Student: The target is a GYD domain-containing protein from a Deltaproteobacteria bacterium: MIQINNAKLLKGYDHWKNEFEKESNIQMRERAGIKVLAYGWNEERERMYSVVEIESPESVKQVLMSPEGMQAIQDAGVDMTSMEMIPLT

The starting antibody Fv is: VH: QVQLQQSGPELVRPGVSVKISCKGSGYDFKAGFLHWVKQSHAESLEWIGVIMISLGLTNYNQKFKDKATMTVDISSSTAYLELARLTSEDSAIYYCARTHRDHVGLAYWGQGTLVTVSS VL: DIVMTQTPKFLLVSAGDKVTITCKASQSIEKRLTWYQQKPGQSPKLLIYYADLLYAGVPDRFTGSGYGTDFTFTISTVQAEDLAVYFCQQSYTFPETFGGGTKVEIK

Structure prediction before any mutation:
């Protein structure tokens, strides 16, 4: 299935992109079966967007609720109060 | 000032359930992660689990999976821990604690809720 | 589960002494170790996170070090107000786990 993730950023897009592209974060997503199809910054909405292919919404939840994933969200500067996950079926 | 205010002490009989509250103030309650910790005695701390407030996602210590239920009510800025079918082994102080925004250390703790299960 | 072995269990010291507490993890936790202080009748207080980073407002007589499995917590010159139980905690994998605590008493 395809899911669109988006959020505001507390540390800017360049910082988020650098964290998102870290080898450790790539490997974490791969272990959870998360295939990244696209990602970027929407200037008008001031939000990052990522498009992922996953088996179920549980794949992303498993990463978010892991110690490594919890640290990665904080390190990347994701505004957790703004997070949206939009499944496409 | 970040504060976590817990509900008062509980004295209950075996077999009943209890629901402990933890009210957050001085910050955006939706931000971050809230943990629950059991202290059976002065030198025994056990991690119960964590809830991501904004999405209501939980991860439990398997030891507590059938004992504890963590929920949140964002509109009242309150988290809850429900303990089911209490036994004397559940007698403890229960803490809520939250991470700091910049790291996963538990920077803010409630005052604790004493649960006593009488025979 | 990762077992955190904390030693010693108990210290009786004089004011001005150096206190050293160790935690050993049953497997590598990298630097994902936190130290807490719990004074009598109080909730735990965060002192050190990520093994060696001092939390805001914590006096610099408290220090931490380590990586992997062996971690050390030090009070360079203990004061009467440092009477407490000290805990380490790993946050590398779930369930998060605590050391068994070290009770520090001042003569």
């Amino acid at each position: 299935m395809i899911q669109i993730n988006n959020a505001k950023l507390l540390k800017g897009y360049d910082h988020w992109k650098n964290e998102f592209e870290k080898e450790s974060n790539i490997q974490m997503r791969e272990r959870a079966g998360i295939k990244v199809l696209a990602y970027g910054w929407n200037e008008e909405r001031e939000r990052m967007y990522s498009v992922v292919e996953i088996e179920s919404p549980e794949s992303v939840k498993q990463v978010l609720m892991s110690p490594e994933g919890m640290q990665a969200i904080q390190d990347a500067g994701v505004d957790m109060t703004s997070m949206e996950m939009i499944p496409l079926t | 000032q970040v504060q976590l205010q817990q509900s008062g002490p509980e004295l209950v009989r075996p077999g009943v359930s209890v629901k402990i509250s933890c009210k957050g103030s001085g910050y955006d309650f939706k931000a971050g992660f809230l943990h629950w910790v059991k202290q059976s005695h002065a030198e025994s701390l056990e991690w119960i689990g964590v809830i991501m407030i904004s999405l209501g996602l939980t991860n439990y210590n398997q030891k507590f999976k059938d004992k504890a239920t963590m929920t949140v009510d964002i509109s009242s800025s309150t988290a809850y821990l429900e303990l089911a079918r209490l036994t004397s082994e559940d007698s403890a102080i229960y803490y809520c604690a939250r991470t700091h925004r910049d790291h996963v250390g538990l920077a803010y703790w409630g005052q604790g809720t004493l649960v006593t299960v009488s025979s | 589960d990762i077992v955190m072995t904390q030693t010693p269990k108990f210290l009786l010291v004089s004011a001005g002494d150096k206190v050293t507490i160790t935690c050993k993890a049953s497997q590598s936790i990298e630097k994902r170790l936190t130290w807490y202080q719990q004074k009598p009748g109080q909730s735990p207080k965060l002192l050190i996170y990520y093994a060696d980073l001092l939390y805001a407002g914590v006096p610099d007589r408290f220090t931490g070090s380590g990586y992997g499995t062996d971690f050390t917590f030090t009070i360079s010159t203990v004061q009467a107000e440092d009477l407490a139980v000290y805990f380490c905690q790993q946050s590398y994998t779930f369930p998060e786990t605590f050391g068994g605590g070290t009770k520090v008493e001042i003569k």

How does it sit?

Tutor: Every structure and outcome here is a computed prediction, not a laboratory measurement. Numbering runs sequentially along each chain. Heavy-chain F33, V50, M52 and L57 and light-chain F94 cover a patch containing target M65, M70 and M80. Heavy-chain S54 and N59 hydrogen-bond to the target backbone, while CDR-H3 meets target Q71 and Q74.

Student: Heavy-chain F33 rests on target M70 and M80, and heavy-chain R101's backbone bonds to target Q74. Will F33L with R101L strengthen engagement?

Tutor: No, predicted engagement is far weaker, with no reliable pose. Leucine may cover the methionines less well than a ring, though either replacement could be responsible.

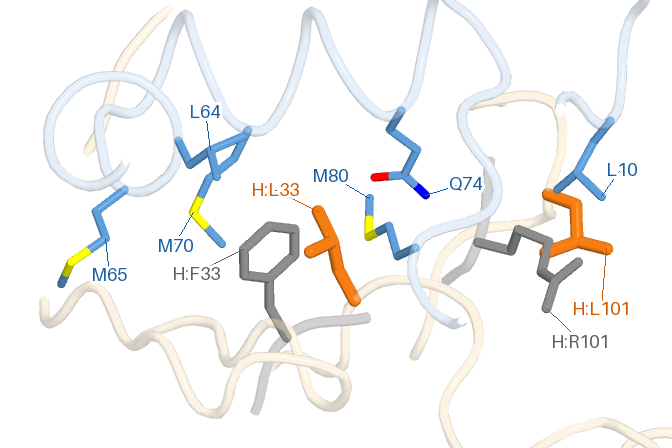
Heavy-chain F33L and R101L near target M70, Q74 and M80, with old side chains gray, new ones orange and target residues blue. Each close-up shows one of several predicted models, with close polar atoms joined by dashes; the text counts only contacts that most of the models share.

Student: Heavy-chain L57 lies against target K61 and M65; light-chain Y92 grazes target P67. Does L57D with Y92W at least match the start?

Tutor: No, it is predicted to fall far short. No dependable pose emerges, perhaps because charged aspartate suits methionine poorly.

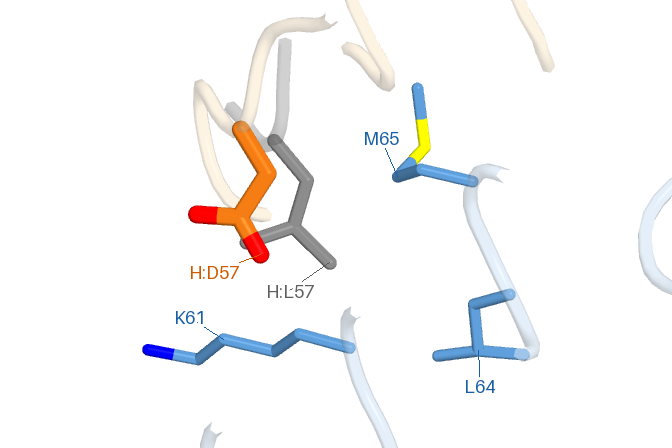
Heavy-chain L57D, overlaid on the earlier pose, near target K61, L64 and M65.

Student: Heavy-chain F33 and V50 both touch target M70. Is binding gained or reduced with F33N and V50E?

Tutor: Greatly reduced, in the prediction. Placement becomes uncertain, plausibly because two polar groups now face a greasy patch.

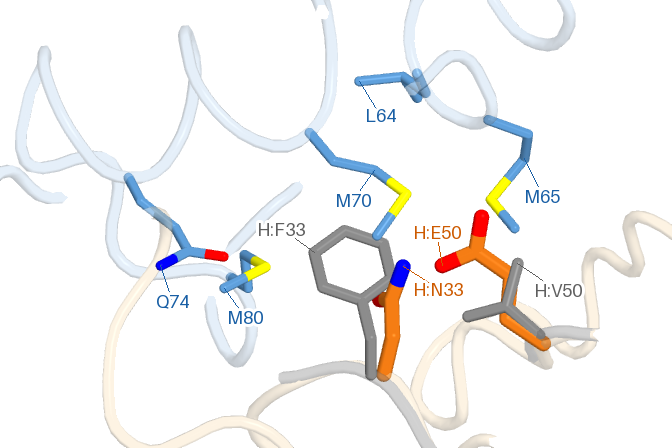
Heavy-chain F33N and V50E, overlaid on the earlier pose, near target M70 and M80.

Student: Do heavy-chain F33I and L57E, at those same methionine contacts, leave binding unchanged?

Tutor: No, predicted binding drops sharply. The glutamate forms a salt bridge with target K61, but isoleucine misses target M80, and heavy-chain N59 loses target M65. The charge pair apparently cannot repay the lost packing.

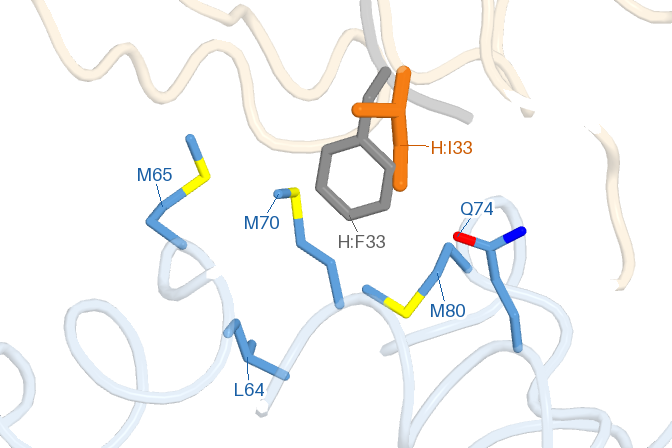
Heavy-chain F33I near target M70 and M80.

Student: Light-chain R32 leans on target Q71. Would you expect R32W to help, alongside heavy-chain R101I at the backbone bond to target Q74?

Tutor: No, it should hinder engagement severely. Without a trustworthy pose, contacts cannot explain why.

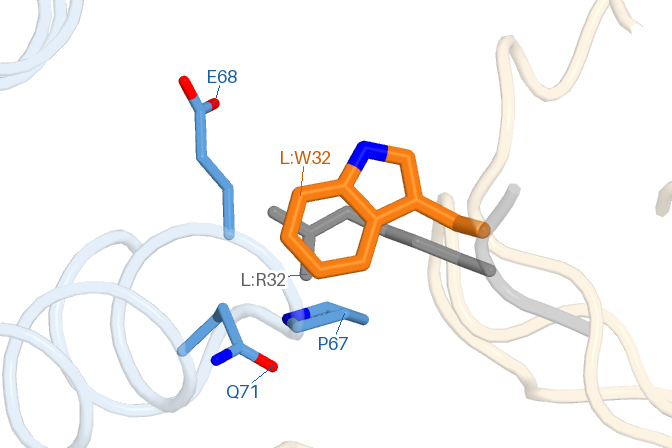
Light-chain R32W near target P67, E68 and Q71.

Student: Heavy-chain N59 bonds to target M65; light-chain F94 covers target S66, P67 and M70. Does affinity rise or fall with N59S and F94R, plus light-chain R32N beside target Q71?

Tutor: Predicted affinity falls. The new arginine bonds to target M65's backbone, but serine barely reaches that residue, asparagine has no steady contact, and target M70 loses cover. Reduced packing is a likely cause.

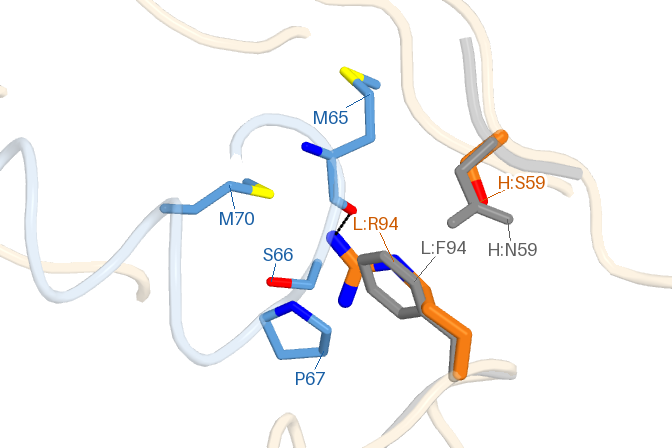
Light-chain F94R and heavy-chain N59S near target M65, P67 and M70.

Student: Will heavy-chain L57P, at the contact with target K61 and M65, and light-chain Y92F, beside target P67, strengthen engagement?

Tutor: No, modelled engagement is much weaker, and no clear pose remains. Proline may distort CDR-H2, though its effect is not isolated.

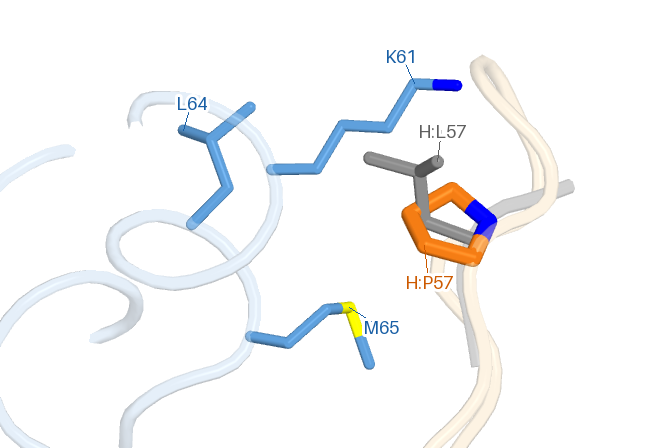
Heavy-chain L57P near target K61, L64 and M65.

Student: Heavy-chain A31 brushes target T81, and heavy-chain V104 rests on target Q71. Is A31G with V104I at least as good as the start?

Tutor: Yes, it is predicted to surpass it, and becomes the working design. Glycine skims target M80 and T81, isoleucine stays on target Q71, and light-chain Y50 gains a hydrogen bond to that glutamine. A fuller side chain or a more flexible loop could explain it.

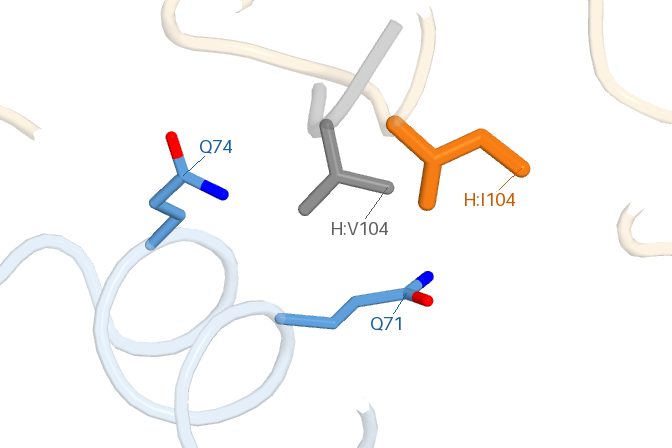
Heavy-chain V104I near target Q71 and Q74.

Student: Heavy-chain H100 grazes target Q74; heavy-chain G105 and light-chain E96 lack steady contacts. Is binding gained or reduced with H100G, G105S and E96A?

Tutor: Gained, by prediction, and all three carry forward. None touches the target steadily, yet heavy-chain H103 gains packing and a hydrogen bond with target Q74, and light-chain F94 reaches target M65. Some contacts lapse, including light-chain Y50's bond. The benefit seems indirect, perhaps through loop shape.

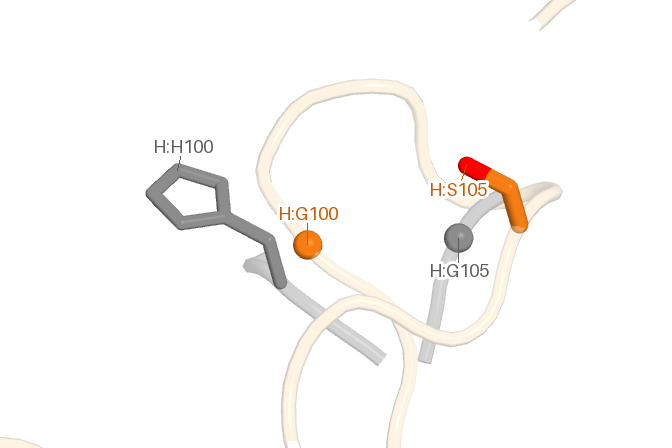
Heavy-chain H100G and G105S, with no target residue close enough to draw.

Student: Heavy-chain N59 and light-chain F94 now share target M65. Do N59H and F94Y leave binding unchanged?

Tutor: No, computed binding falls steeply. Histidine touches target M65 without the backbone bond, and tyrosine keeps only target P67 and M70. This corner may have little room for larger groups.

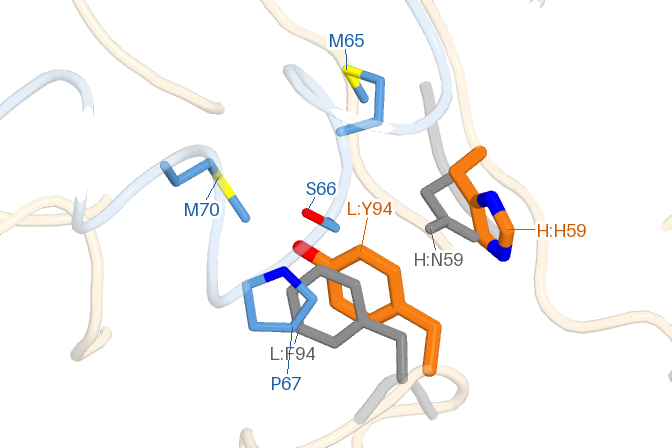
Light-chain F94Y and heavy-chain N59H near target M65, S66, P67 and M70.

Student: Heavy-chain G32 skims target M80, and heavy-chain T58 skims target K61 and M65. Should G32R with T58K help?

Tutor: No, predicted engagement seems unaffected, so the working design stays. Arginine also brushes target Q74, but both residues remain marginal, which may explain the tolerance.

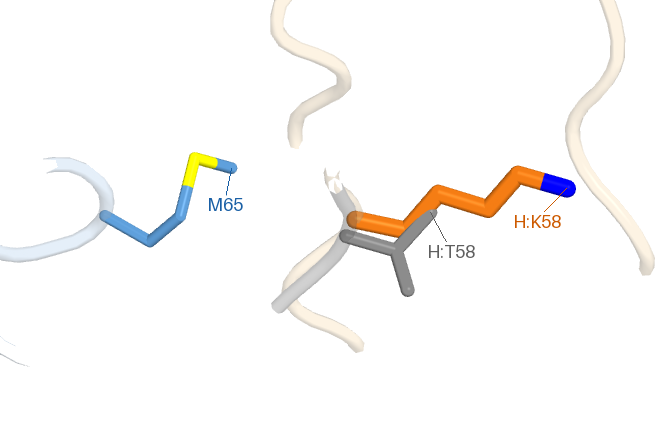
Heavy-chain T58K near target M65.

Student: Heavy-chain F33 covers target M70, Q74 and M80, heavy-chain S54 bonds to target M80's backbone, and heavy-chain L55 touches target M85. Does a round of F33E, S54L and L55T gain or lose affinity?

Tutor: It loses a great deal of predicted affinity and has no convincing pose. Removing a ring, a bonding hydroxyl and a hydrophobic contact together probably strips away too much.

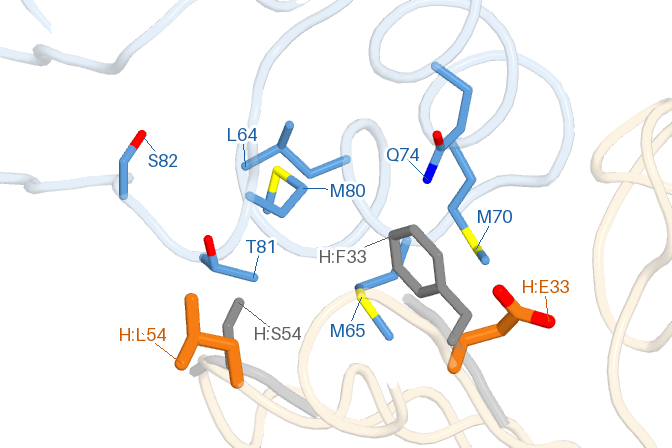
Heavy-chain F33E and S54L near target M70, M80 and T81.

Student: Heavy-chain G31 lightly touches target M80 and T81, as heavy-chain T99 does target Q74. Do G31R and T99I leave binding unchanged?

Tutor: Yes, predicted binding is about the same, and neither is kept. Arginine lies on target T81 and forms a salt bridge with target D79, while isoleucine stays marginal. Heavy-chain H103's bond shifts from target Q74 to D75. Competition from water may make the new bridge worth little.

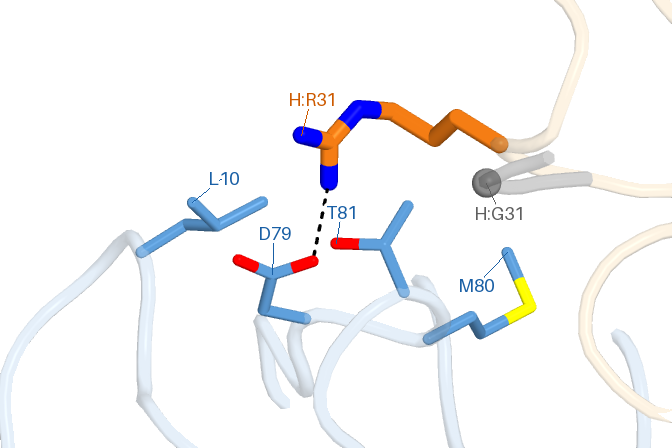
Heavy-chain G31R near target D79, M80 and T81.

Student: Heavy-chain F33 still covers target M70, Q74 and M80, while heavy-chain R101 now lacks a steady contact. Will F33Y with R101K strengthen engagement?

Tutor: Yes, predicted engagement is stronger, and both join the working design. Tyrosine keeps the ring's contacts, adds target L64 and M65, and hydrogen-bonds to that leucine's backbone, although heavy-chain H103 loses its bond to target Q74. Lysine makes no steady contact, so tyrosine is the likelier contributor, but the pair is not separated.

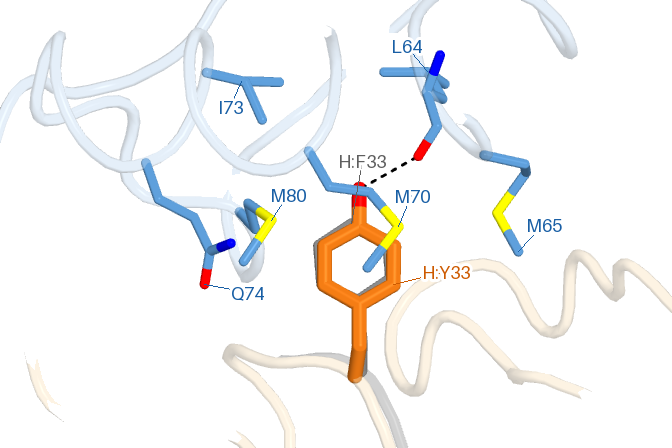
Heavy-chain F33Y near target L64, M65, M70 and M80.

Student: Heavy-chain T58 brushes target K61 and M65, and heavy-chain D102 brushes target Q71. Does T58P with D102G at least match the working design?

Tutor: No, it is predicted to fall short. Proline's backbone bonds to target K61 and glycine skims target Q71 and Q74, but heavy-chain Y33 and H103 lose their packing against the latter. Glycine may loosen CDR-H3.

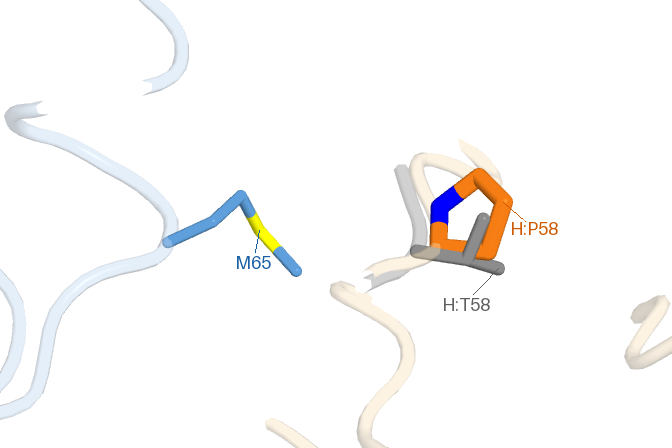
Heavy-chain T58P near target M65.

Student: Heavy-chain G32 grazes target M80, and heavy-chain Y33 spans the methionine patch. Is binding gained or reduced with G32L and Y33E?

Tutor: Predicted binding is much reduced. Leucine only brushes target Q74, while glutamate keeps just target M70 and loses the backbone bond. Again, the missing ring is the likely cost.

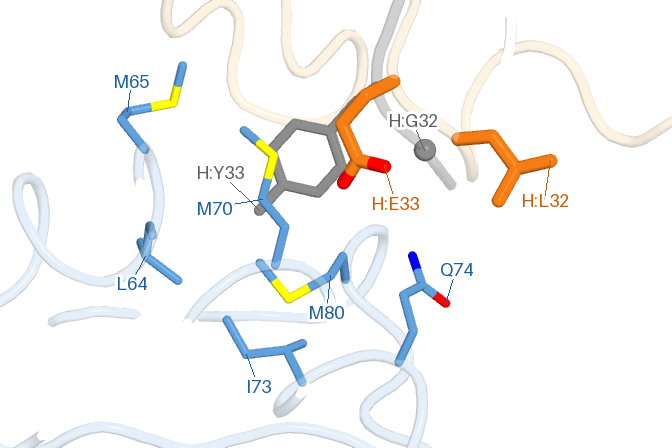
Heavy-chain Y33E and G32L near target L64, M70 and M80.

Student: Light-chain K31 has no steady contact. Does K31N, with heavy-chain G32D beside target M80, leave binding unchanged?

Tutor: No, predicted binding goes up, and both are kept. Aspartate only skims target Q74 and M80, and asparagine makes no lasting contact. Heavy-chain V50 settles on target M70, and target Q71 trades a bond with light-chain R32 for one with heavy-chain D102's backbone. These shifts do not clearly explain the gain.

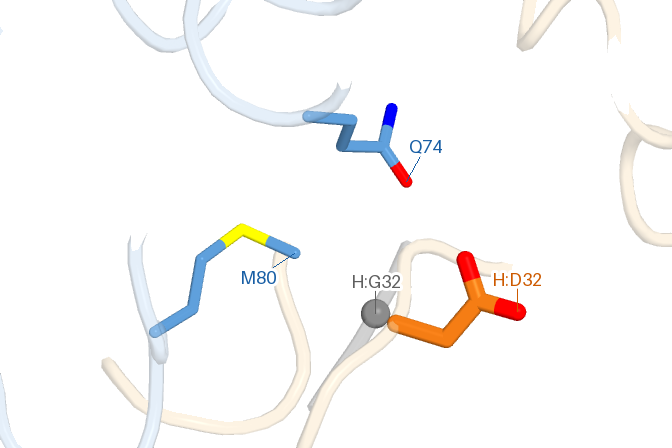
Heavy-chain G32D near target Q74 and M80.

Student: Heavy-chain Y33 bonds to target L64, and heavy-chain L57 rests on target M65. Would you expect Y33F with L57F to help?

Tutor: No, modelled engagement seems unaffected, so neither is kept. Heavy-chain F33 keeps the packing but loses the bond, while heavy-chain F57 spreads over target K61, L64, M65 and M85. The effects may cancel.

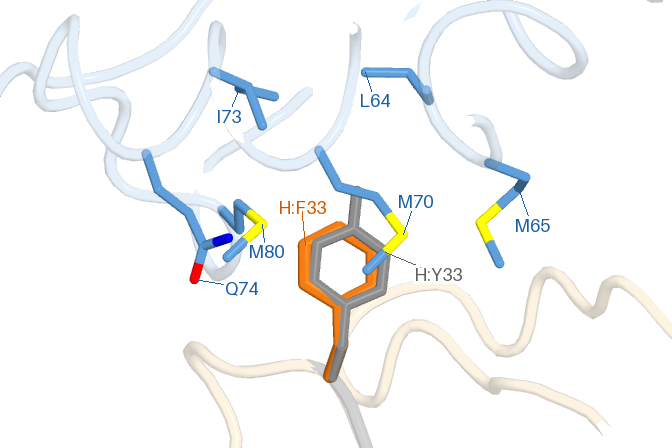
Heavy-chain Y33F near target L64, M65, M70 and M80.

Student: Which design comes out best?

Tutor: The one carrying heavy-chain A31G, G32D, F33Y, H100G, R101K, V104I and G105S with light-chain K31N and E96A, predicted to bind far better than the start: VH: QVQLQQSGPELVRPGVSVKISCKGSGYDFKGDYLHWVKQSHAESLEWIGVIMISLGLTNYNQKFKDKATMTVDISSSTAYLELARLTSEDSAIYYCARTGKDHISLAYWGQGTLVTVSS VL: DIVMTQTPKFLLVSAGDKVTITCKASQSIENRLTWYQQKPGQSPKLLIYYADLLYAGVPDRFTGSGYGTDFTFTISTVQAEDLAVYFCQQSYTFPATFGGGTKVEIK

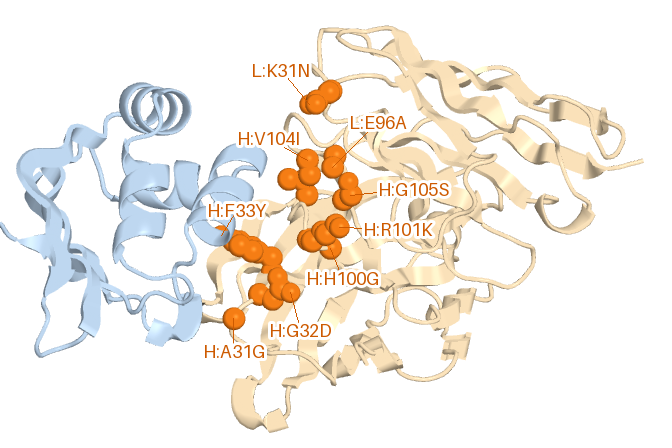
The final complex, with the target pale blue, the binder pale orange and side chains that differ from the start as orange spheres.

Student: What does this target want from a binder?

Tutor: The predictions favor hydrophobic cover over target M65, M70 and M80, edged with hydrogen bonds to the target backbone. That means an aromatic ring at heavy-chain 33, where tyrosine can also bond to target L64, supported by heavy-chain V50 and M52, leucine or perhaps phenylalanine at heavy-chain 57, and light-chain F94. Small polar heavy-chain S54 and N59 supply further backbone bonds, while heavy-chain D102, H103 and I104 hold target Q71 and Q74.

Because replacements come in groups, individual roles remain inferences. Still, the predictions favor adjusting the neighboring loop residues while preserving that core. They disfavor removing the ring, putting charges on the methionine patch, or trading packing for a salt bridge.